# A minibinder against an actinomycete 2Fe-2S domain

A methionine in a cysteine-bearing loop was the most distinctive residue of this site. The target was a 2Fe-2S iron-sulfur cluster binding domain-containing protein from Actinomycetes, possibly just one domain of it, and the binder was a helical design of 94 residues.

Target sequence: MAAFNVVLRRSGRVVRVPPDESVLEALLGAGVRVDSMCHNGLCGTCQTRVVSGHVDHRDSFLTDEERTGNQFMMLCVSRAVDGSDIVLDL

Starting binder: PTLKERALRVQKEDPNKSQILAILMALRHFNRLRKKKNSPKIERNIKLAMKELKEYVKKGDKKSKKLFDKLVKNIDDPDKASKSIDEFIDYLLN

Modelled complex:
């Protein structure tokens, strides 16, 4: 898995997501408040709006149509495609 | 308070109960999706969620185990599953 950056639109912060951490873990480690419960892509609690970027959706929560629409991601399991950056509405 | 907000409060009190609740919320979601437009992928997600739920329920109280057994009996009928899921969630929140 490739590392990538997450840009937080509201704060302007940039958080690096290393290959061995989820987006959720990286954001929590950076002090960003994000809700979570299952951490395995099932429950949807970590669902976050994507402003831009190509998401590799690894969740079970979203429908196929929602994944194609690329408006949301599950921070606990989903990542950027090929190490590209993602902008989150955080 | 919303279901999510109430569930997050349970997370602070009991991690195992919190996981049972998270999986029940996932099942509620998948069951709603299959009522609208079912697919083999949704049914697989339901089976996965039930498998995960069983593991946490093993560590749960006797009432959780009874509610799980009822859900297993009802899971193949979306309307009965909905009632069983809601009953289980309601127990965990109260």

All structures and outcomes here were computed, and none was confirmed by experiment.

At the start, the binder's first helix lay against target Asp35 and Met37. Its second ran from target Met37 past Leu42 and Cys43 to Ser60, Phe61 and Thr63, and its third reached target Ser60 and Asp64. Each step was built on and compared with the best design so far, called the reference.

## 1. Position 41

All told, the lysine 41 to histidine variant was predicted to bind far more weakly than the start. On the third helix, binder Lys41 had formed a salt bridge with target Asp64, despite the like charge of target Arg67 nearby. With histidine, the binder could not be placed reliably. Being shorter and mostly neutral, histidine was probably a poor stand-in for that ion pair, and lysine stayed.

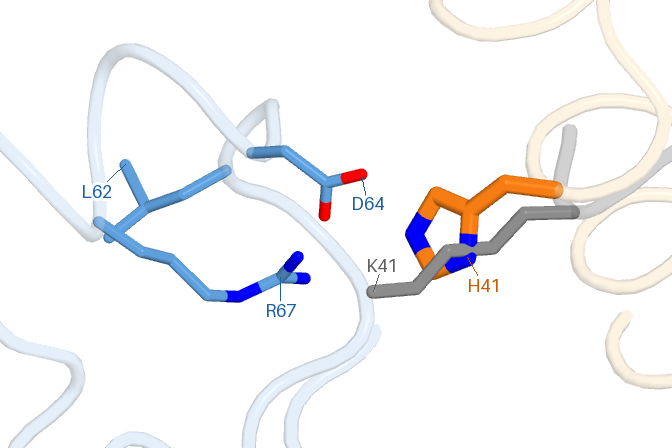
Binder lysine 41 (gray) to histidine (orange), with target Leu62, Asp64 and Arg67 in blue. Only one of the repeated predictions is pictured each time, with dashes for its possible hydrogen bonds; the description keeps to bonds found in a majority of the models.

## 2. Position 8

Given leucine 8 to lysine, the variant was expected to fall far short of the reference. Leu8, on the binder's first helix, had rested against target Asp35 and Met37, and its replacement left no trustworthy pose. Although lysine might have paired with the aspartate, putting a charge beside the greasy methionine probably cost more. Leucine was retained.

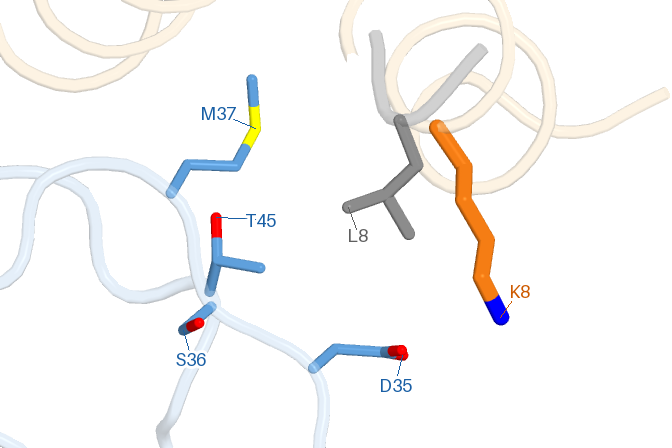
Binder leucine 8 to lysine, with target Asp35, Ser36, Met37 and Thr45.

## 3. Position 18

The replacement was serine 18 to glycine, and in the prediction it far outperformed the reference. This second-helix position only grazed target Met37, before and after. Binder Gln11, however, moved its hydrogen bond from the backbone of target Ser36 to that of Met37 and settled against the methionine, while binder Lys4 lost its bond to the backbone of target Thr45. Removing the side chain may have let the binder seat better around Met37. Gly18 was carried forward.

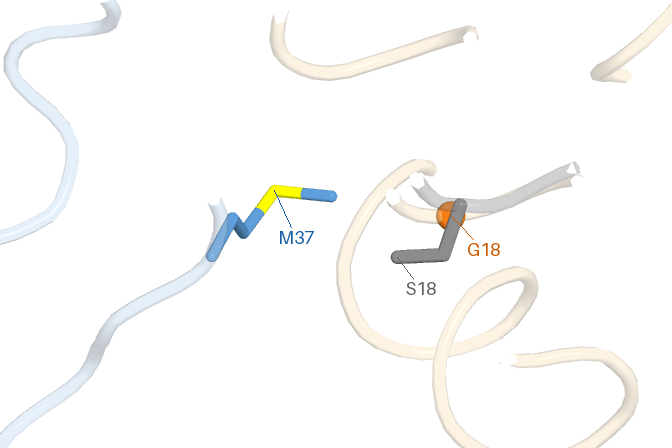
Binder serine 18 to glycine, beside target Met37.

## 4. Positions 7 and 22

Alanine 7 to serine and alanine 22 to valine were evaluated together, and the result was modelled as a far looser binder. Both alanines had touched target Met37, with binder Ala22 also meeting target Cys38 and Cys43. No dependable pose emerged. A hydroxyl against methionine or a branched side chain in a tight space could each have been responsible, and neither was kept.

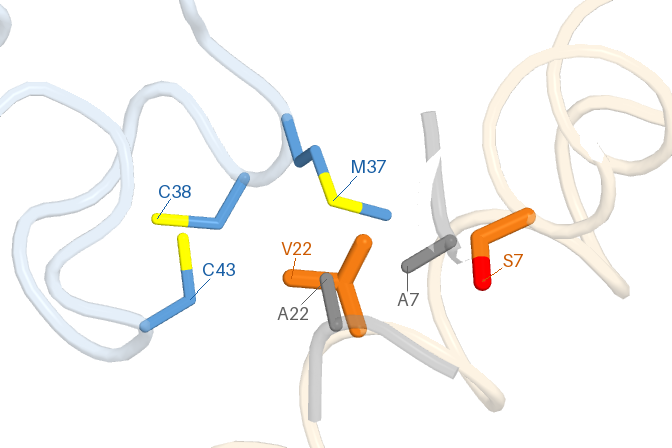
Binder alanine 7 to serine and alanine 22 to valine, with target Met37, Cys38 and Cys43.

## 5. Position 41

Consider lysine 41 to tryptophan: predicted affinity fell far below that of the reference. As with histidine, the complex could not be modelled with confidence. A bulky, neutral ring offers no charge to pair with target Asp64, which plausibly explained the loss, and the replacement was dropped.

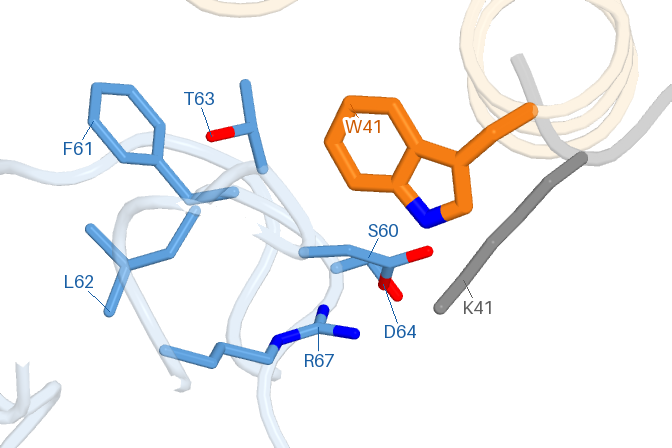
Binder lysine 41 to tryptophan, with target Ser60 through Asp64 and Arg67.

## 6. Position 4

Overall, the lysine 4 to alanine variant was computed to bind far more weakly. On the first helix, binder Lys4 had lain along target Asp35 and formed a salt bridge with it. Alanine made no lasting contact, and binder Ala22 also parted from target Cys38. The position seemed to need reach, charge or both, so lysine remained.

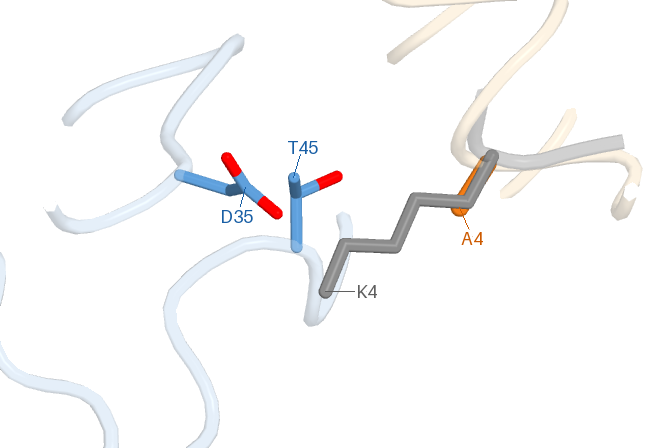
Binder lysine 4 to alanine, with target Asp35 and Thr45.

## 7. Position 4

With lysine 4 to asparagine, the variant was expected to trail the reference by a wide margin. Asparagine likewise failed to hold target Asp35, and a new hydrogen bond from binder Glu52 to target Asn40 did not compensate. Polarity alone was apparently no substitute for a long, positive side chain. The reference stood.

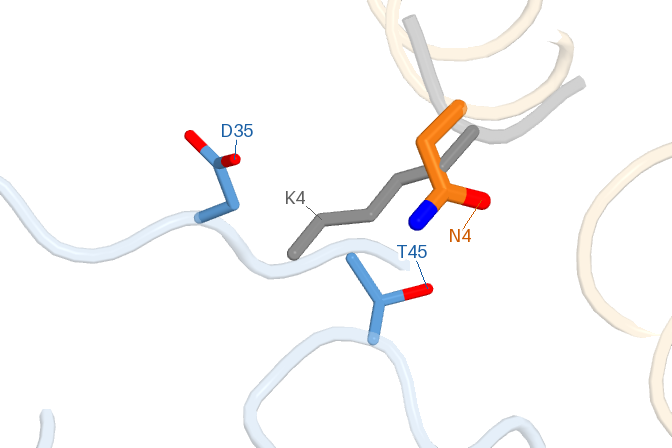
Binder lysine 4 to asparagine, with target Asp35 and Thr45.

## 8. Position 30

Next came phenylalanine 30 to asparagine, which underperformed the reference in the prediction. The ring, on the binder's second helix, had covered target Leu42 and Ser60. Asparagine hydrogen-bonded to the Ser60 backbone, and binder Asn45 also leaned on that serine, but position 30 no longer reached the leucine. The hydrophobic contact was probably worth more than these gains, and Phe30 stayed.

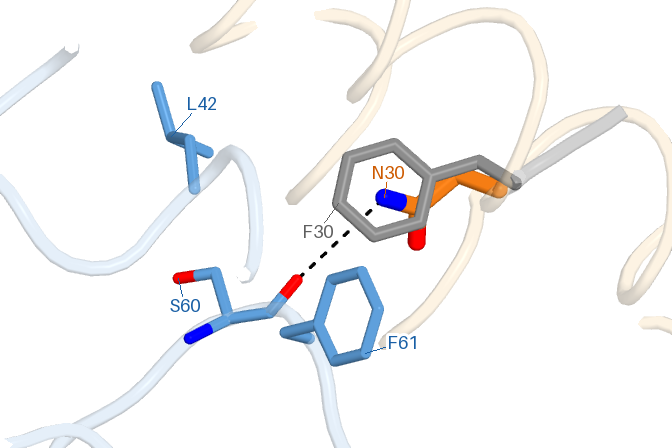
Binder phenylalanine 30 to asparagine, with target Leu42, Ser60 and Phe61.

## 9. Positions 45 and 48

This step tested asparagine 45 to glycine with leucine 48 to valine, and the modelled binder was far looser. Glycine gave up the hydrogen bond to the backbone of target Ser60. Valine made fuller contact with target Leu42 than leucine had, and binder Lys41 drew against target Asp64. The lost bond or a glycine-weakened third helix may have outweighed that packing, though the two replacements could not be judged separately. Both were discarded.

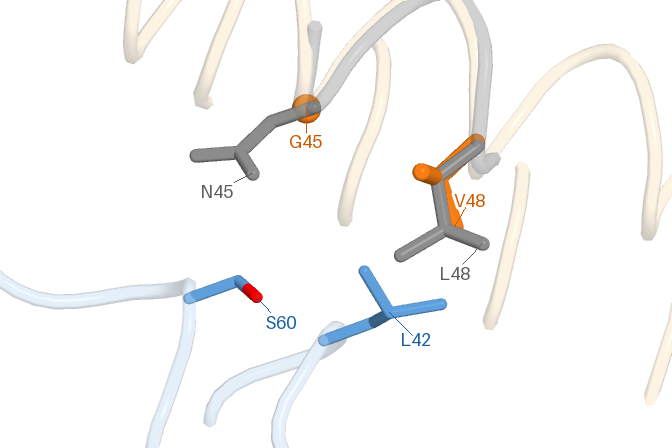
Binder asparagine 45 to glycine and leucine 48 to valine, with target Leu42 and Ser60.

## 10. Position 41

Take lysine 41 to glutamate: computed affinity was greatly lowered. Glutamate formed a salt bridge with target Arg67, touched target Thr63 and hydrogen-bonded to the backbone of target Asp64, but it also brought a negative charge close to that aspartate. Elsewhere, binder Glu52 met target Leu42, and binder Ala22 lost target Cys38. Pairing with the arginine apparently could not replace pairing with the aspartate, so the reference was unchanged.

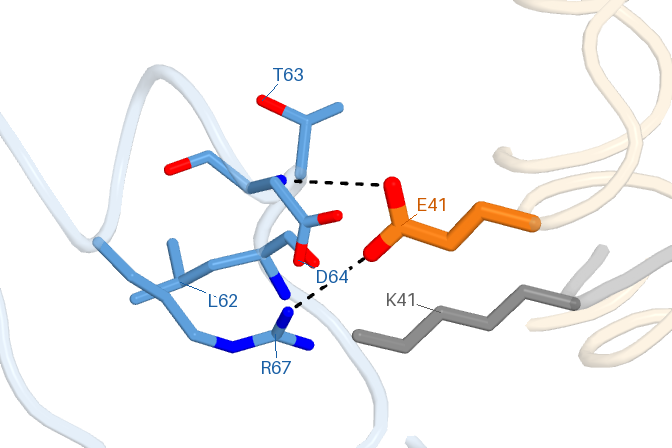
Binder lysine 41 to glutamate, with target Leu62, Thr63, Asp64 and Arg67.

## 11. Positions 11 and 52

On balance, the variant with glutamine 11 to isoleucine and glutamate 52 to histidine was predicted to bind more weakly. Isoleucine stayed against target Met37 but could not hydrogen-bond to its backbone. On the third helix, histidine rested on target Leu42, whereas glutamate had only brushed that leucine and target Asn40. Binder Ala22 again lost target Cys38. This step alone could not apportion the loss, and the pair was set aside.

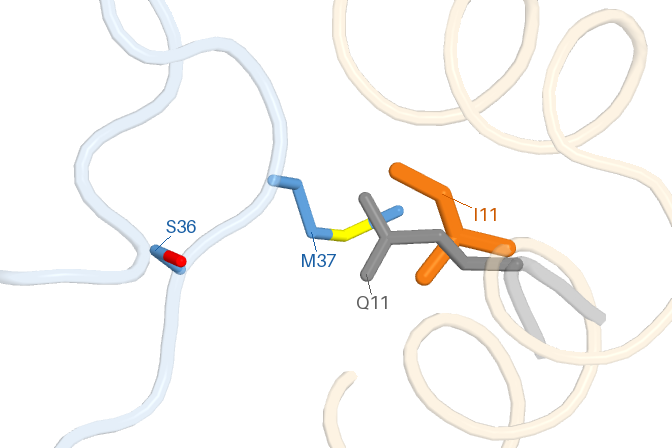
Binder glutamine 11 to isoleucine, with target Ser36 and Met37.

## 12. Positions 41 and 76

Given lysine 41 to glutamate and aspartate 76 to asparagine, binding was expected to fall far short of the reference. Glutamate again paired with target Arg67 while sitting near the like charge of target Asp64, and binder Ala22 lost target Cys38. Position 76, in a binder loop, had no persistent contact with the target in either form. Neutralizing it did not rescue the charge reversal, and neither replacement was kept.

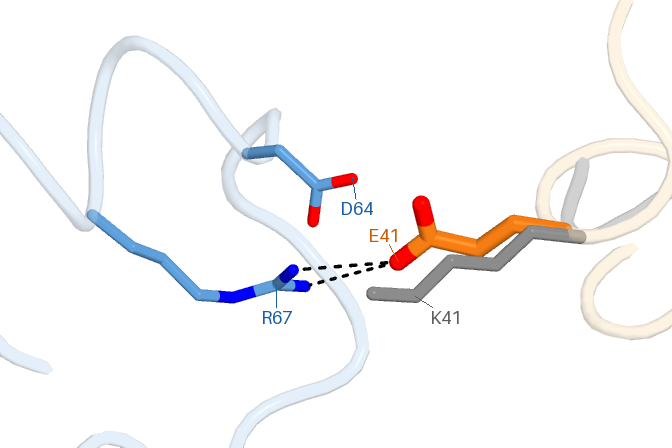
Binder lysine 41 to glutamate, with target Asp64 and Arg67.

## 13. Position 41

The replacement here was lysine 41 to asparagine, and its predicted standing was below the reference. Asparagine exchanged the salt bridge for contact with target Thr63 and Asp64, including a hydrogen bond to the latter's backbone. Binder Phe30 gained target Phe61, and binder Glu52 gained target Leu42. Meanwhile binder Ala22 and Ala26 left target Cys38 and Leu42, respectively, and binder His29 lost its bond to the Phe61 backbone. A small, neutral amide seemed less disruptive than a ring or an acid, but lysine was retained.

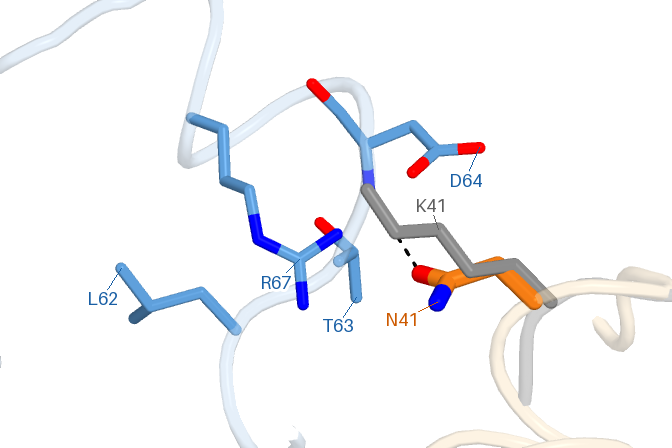
Binder lysine 41 to asparagine, with the old binder laid onto the new pose beside target Leu62, Thr63, Asp64 and Arg67.

## 14. Position 52

Glutamate 52 to histidine was then evaluated alone, and the result was modelled as a tighter binder. The ring lay against target Leu42, which presumably suited it better than a carboxylate. Binder Gln11 moved its hydrogen bond back from the backbone of target Met37 to that of Ser36. His52 joined Gly18 in the reference. Since histidine helped by itself, the loss in step 11 pointed to isoleucine, probably through the missing hydrogen bond.

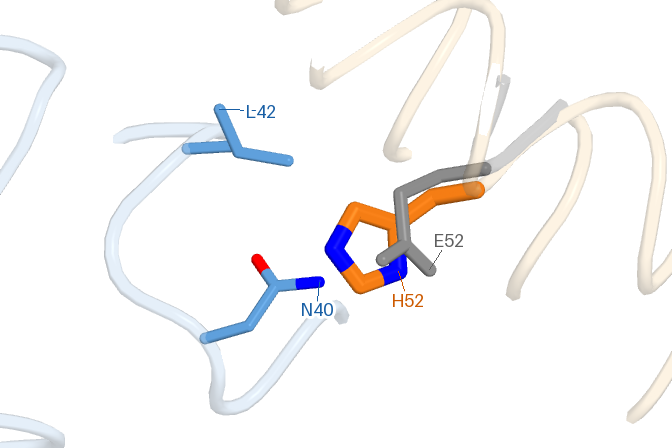
Binder glutamate 52 to histidine, with target Asn40 and Leu42.

## 15. Positions 23 and 52

Consider isoleucine 23 to tyrosine together with histidine 52 to tyrosine: predicted affinity rose above that of the reference. On the second helix, binder Ile23 had not consistently reached the target. Tyr23 spanned target Cys38, Asn40 and Leu42 and hydrogen-bonded to Asn40, while binder Tyr52 kept Leu42 and added Asn40. Binder Leu48 also closed on the leucine, and binder Lys4 regained its bond to the backbone of target Thr45.

A ring tipped with a hydroxyl plausibly suited this mixed polar and greasy patch, although neither tyrosine could be credited alone. Both were carried forward.

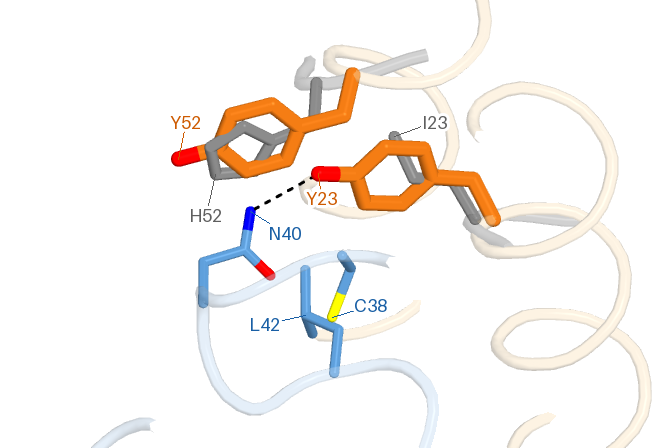
Binder isoleucine 23 to tyrosine and histidine 52 to tyrosine, with target Cys38, Asn40 and Leu42.

## 16. Positions 11 and 23

All told, the variant with glutamine 11 to methionine and tyrosine 23 to tryptophan was computed to bind far more weakly. Each new side chain kept its predecessor's packing partners, but the hydrogen bonds to the backbone of target Ser36 and to target Asn40 disappeared. Binder Ala22, Asn45 and Tyr52 also lost their holds on target Cys38, Ser60 and Leu42, respectively. Missing polar groups or added bulk could have been the cause, and the pair was dropped.

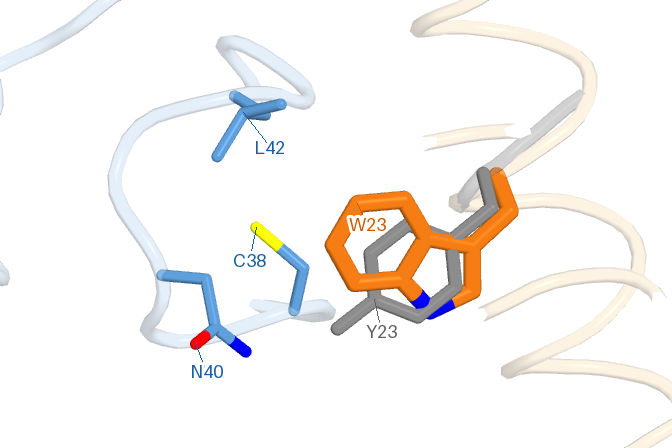
Binder tyrosine 23 to tryptophan, with target Cys38, Asn40 and Leu42.

## 17. Positions 8 and 19

With leucine 8 to histidine and glutamine 19 to leucine, the variant was expected to lag far behind the reference. Histidine kept target Asp35 but lost Met37. Leucine only skimmed target Met37 and Cys38, without glutamine's bond to the Met37 backbone. Binder Gln11 switched to that backbone from target Ser36, while binder Ala22 and Tyr23 lost packing against target Cys38 and Asn40, respectively. Either replacement may have loosened the fit around the methionine, and neither was kept.

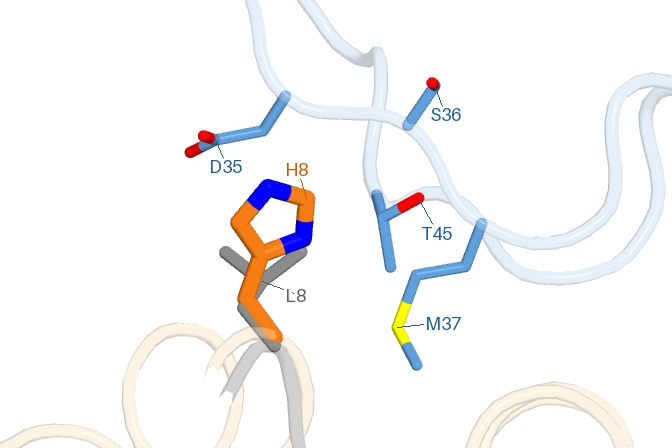
Binder leucine 8 to histidine, with target Asp35, Ser36, Met37 and Thr45.

## 18. Position 22

The replacement was alanine 22 to leucine, and the prediction placed it far below the reference. The alanine methyl had nestled among target Met37, Cys38 and Cys43, and with leucine no credible pose was found. There was probably no room for a larger side chain, a reading that also fitted the valine in step 4. Alanine stayed.

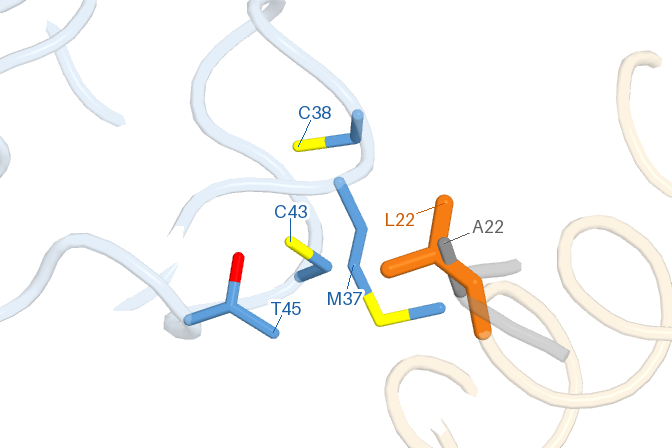
Binder alanine 22 to leucine, with target Met37, Cys38, Cys43 and Thr45.

## What the target wants

The best design in the series came from step 15. Relative to the start, it carried serine 18 to glycine, isoleucine 23 to tyrosine and glutamate 52 to tyrosine. It was predicted to bind far better, with a confidently modelled interface.

Final binder: PTLKERALRVQKEDPNKGQILAYLMALRHFNRLRKKKNSPKIERNIKLAMKYLKEYVKKGDKKSKKLFDKLVKNIDDPDKASKSIDEFIDYLLN

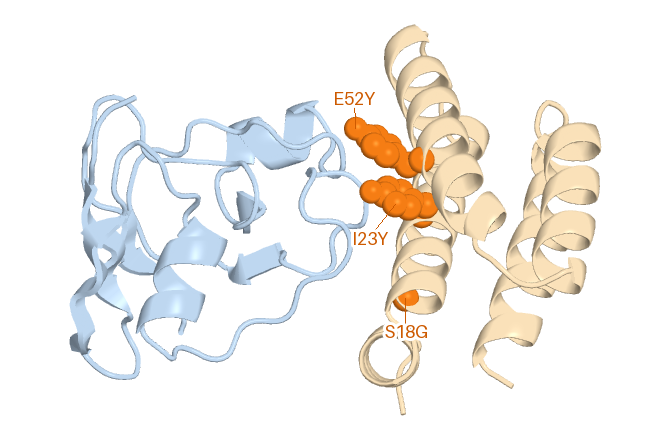
The final complex, with the target pale blue, the binder pale orange and the side chains that differ from the start as orange spheres.

Around target Met37, the predictions favored a close fit, with small binder residues at 7, 18 and 22, a hydrophobic leucine at 8, and glutamines at 11 and 19 to hydrogen-bond with the loop's backbone. The evidence for positions 7 and 19 came only from paired replacements.

Around target Asn40 and Leu42, they favored aromatic side chains: tyrosines at binder positions 23 and 52, and phenylalanine at 30. On the flanks, they favored binder lysines at 4 and 41, paired with target Asp35 and Asp64. Binder Asn45 and Leu48 were changed only together, and binder Ala26, His29 and Leu33 made contacts that were never tested by replacement.

The predictions argued against added bulk at binder position 22, a positive charge at 8, a small polar residue at 30, and giving up either lysine's salt bridge, even for one with target Arg67. They also disfavored every variant that exchanged a hydrogen-bonding side chain at 11, 19 or 23 for a greasier one.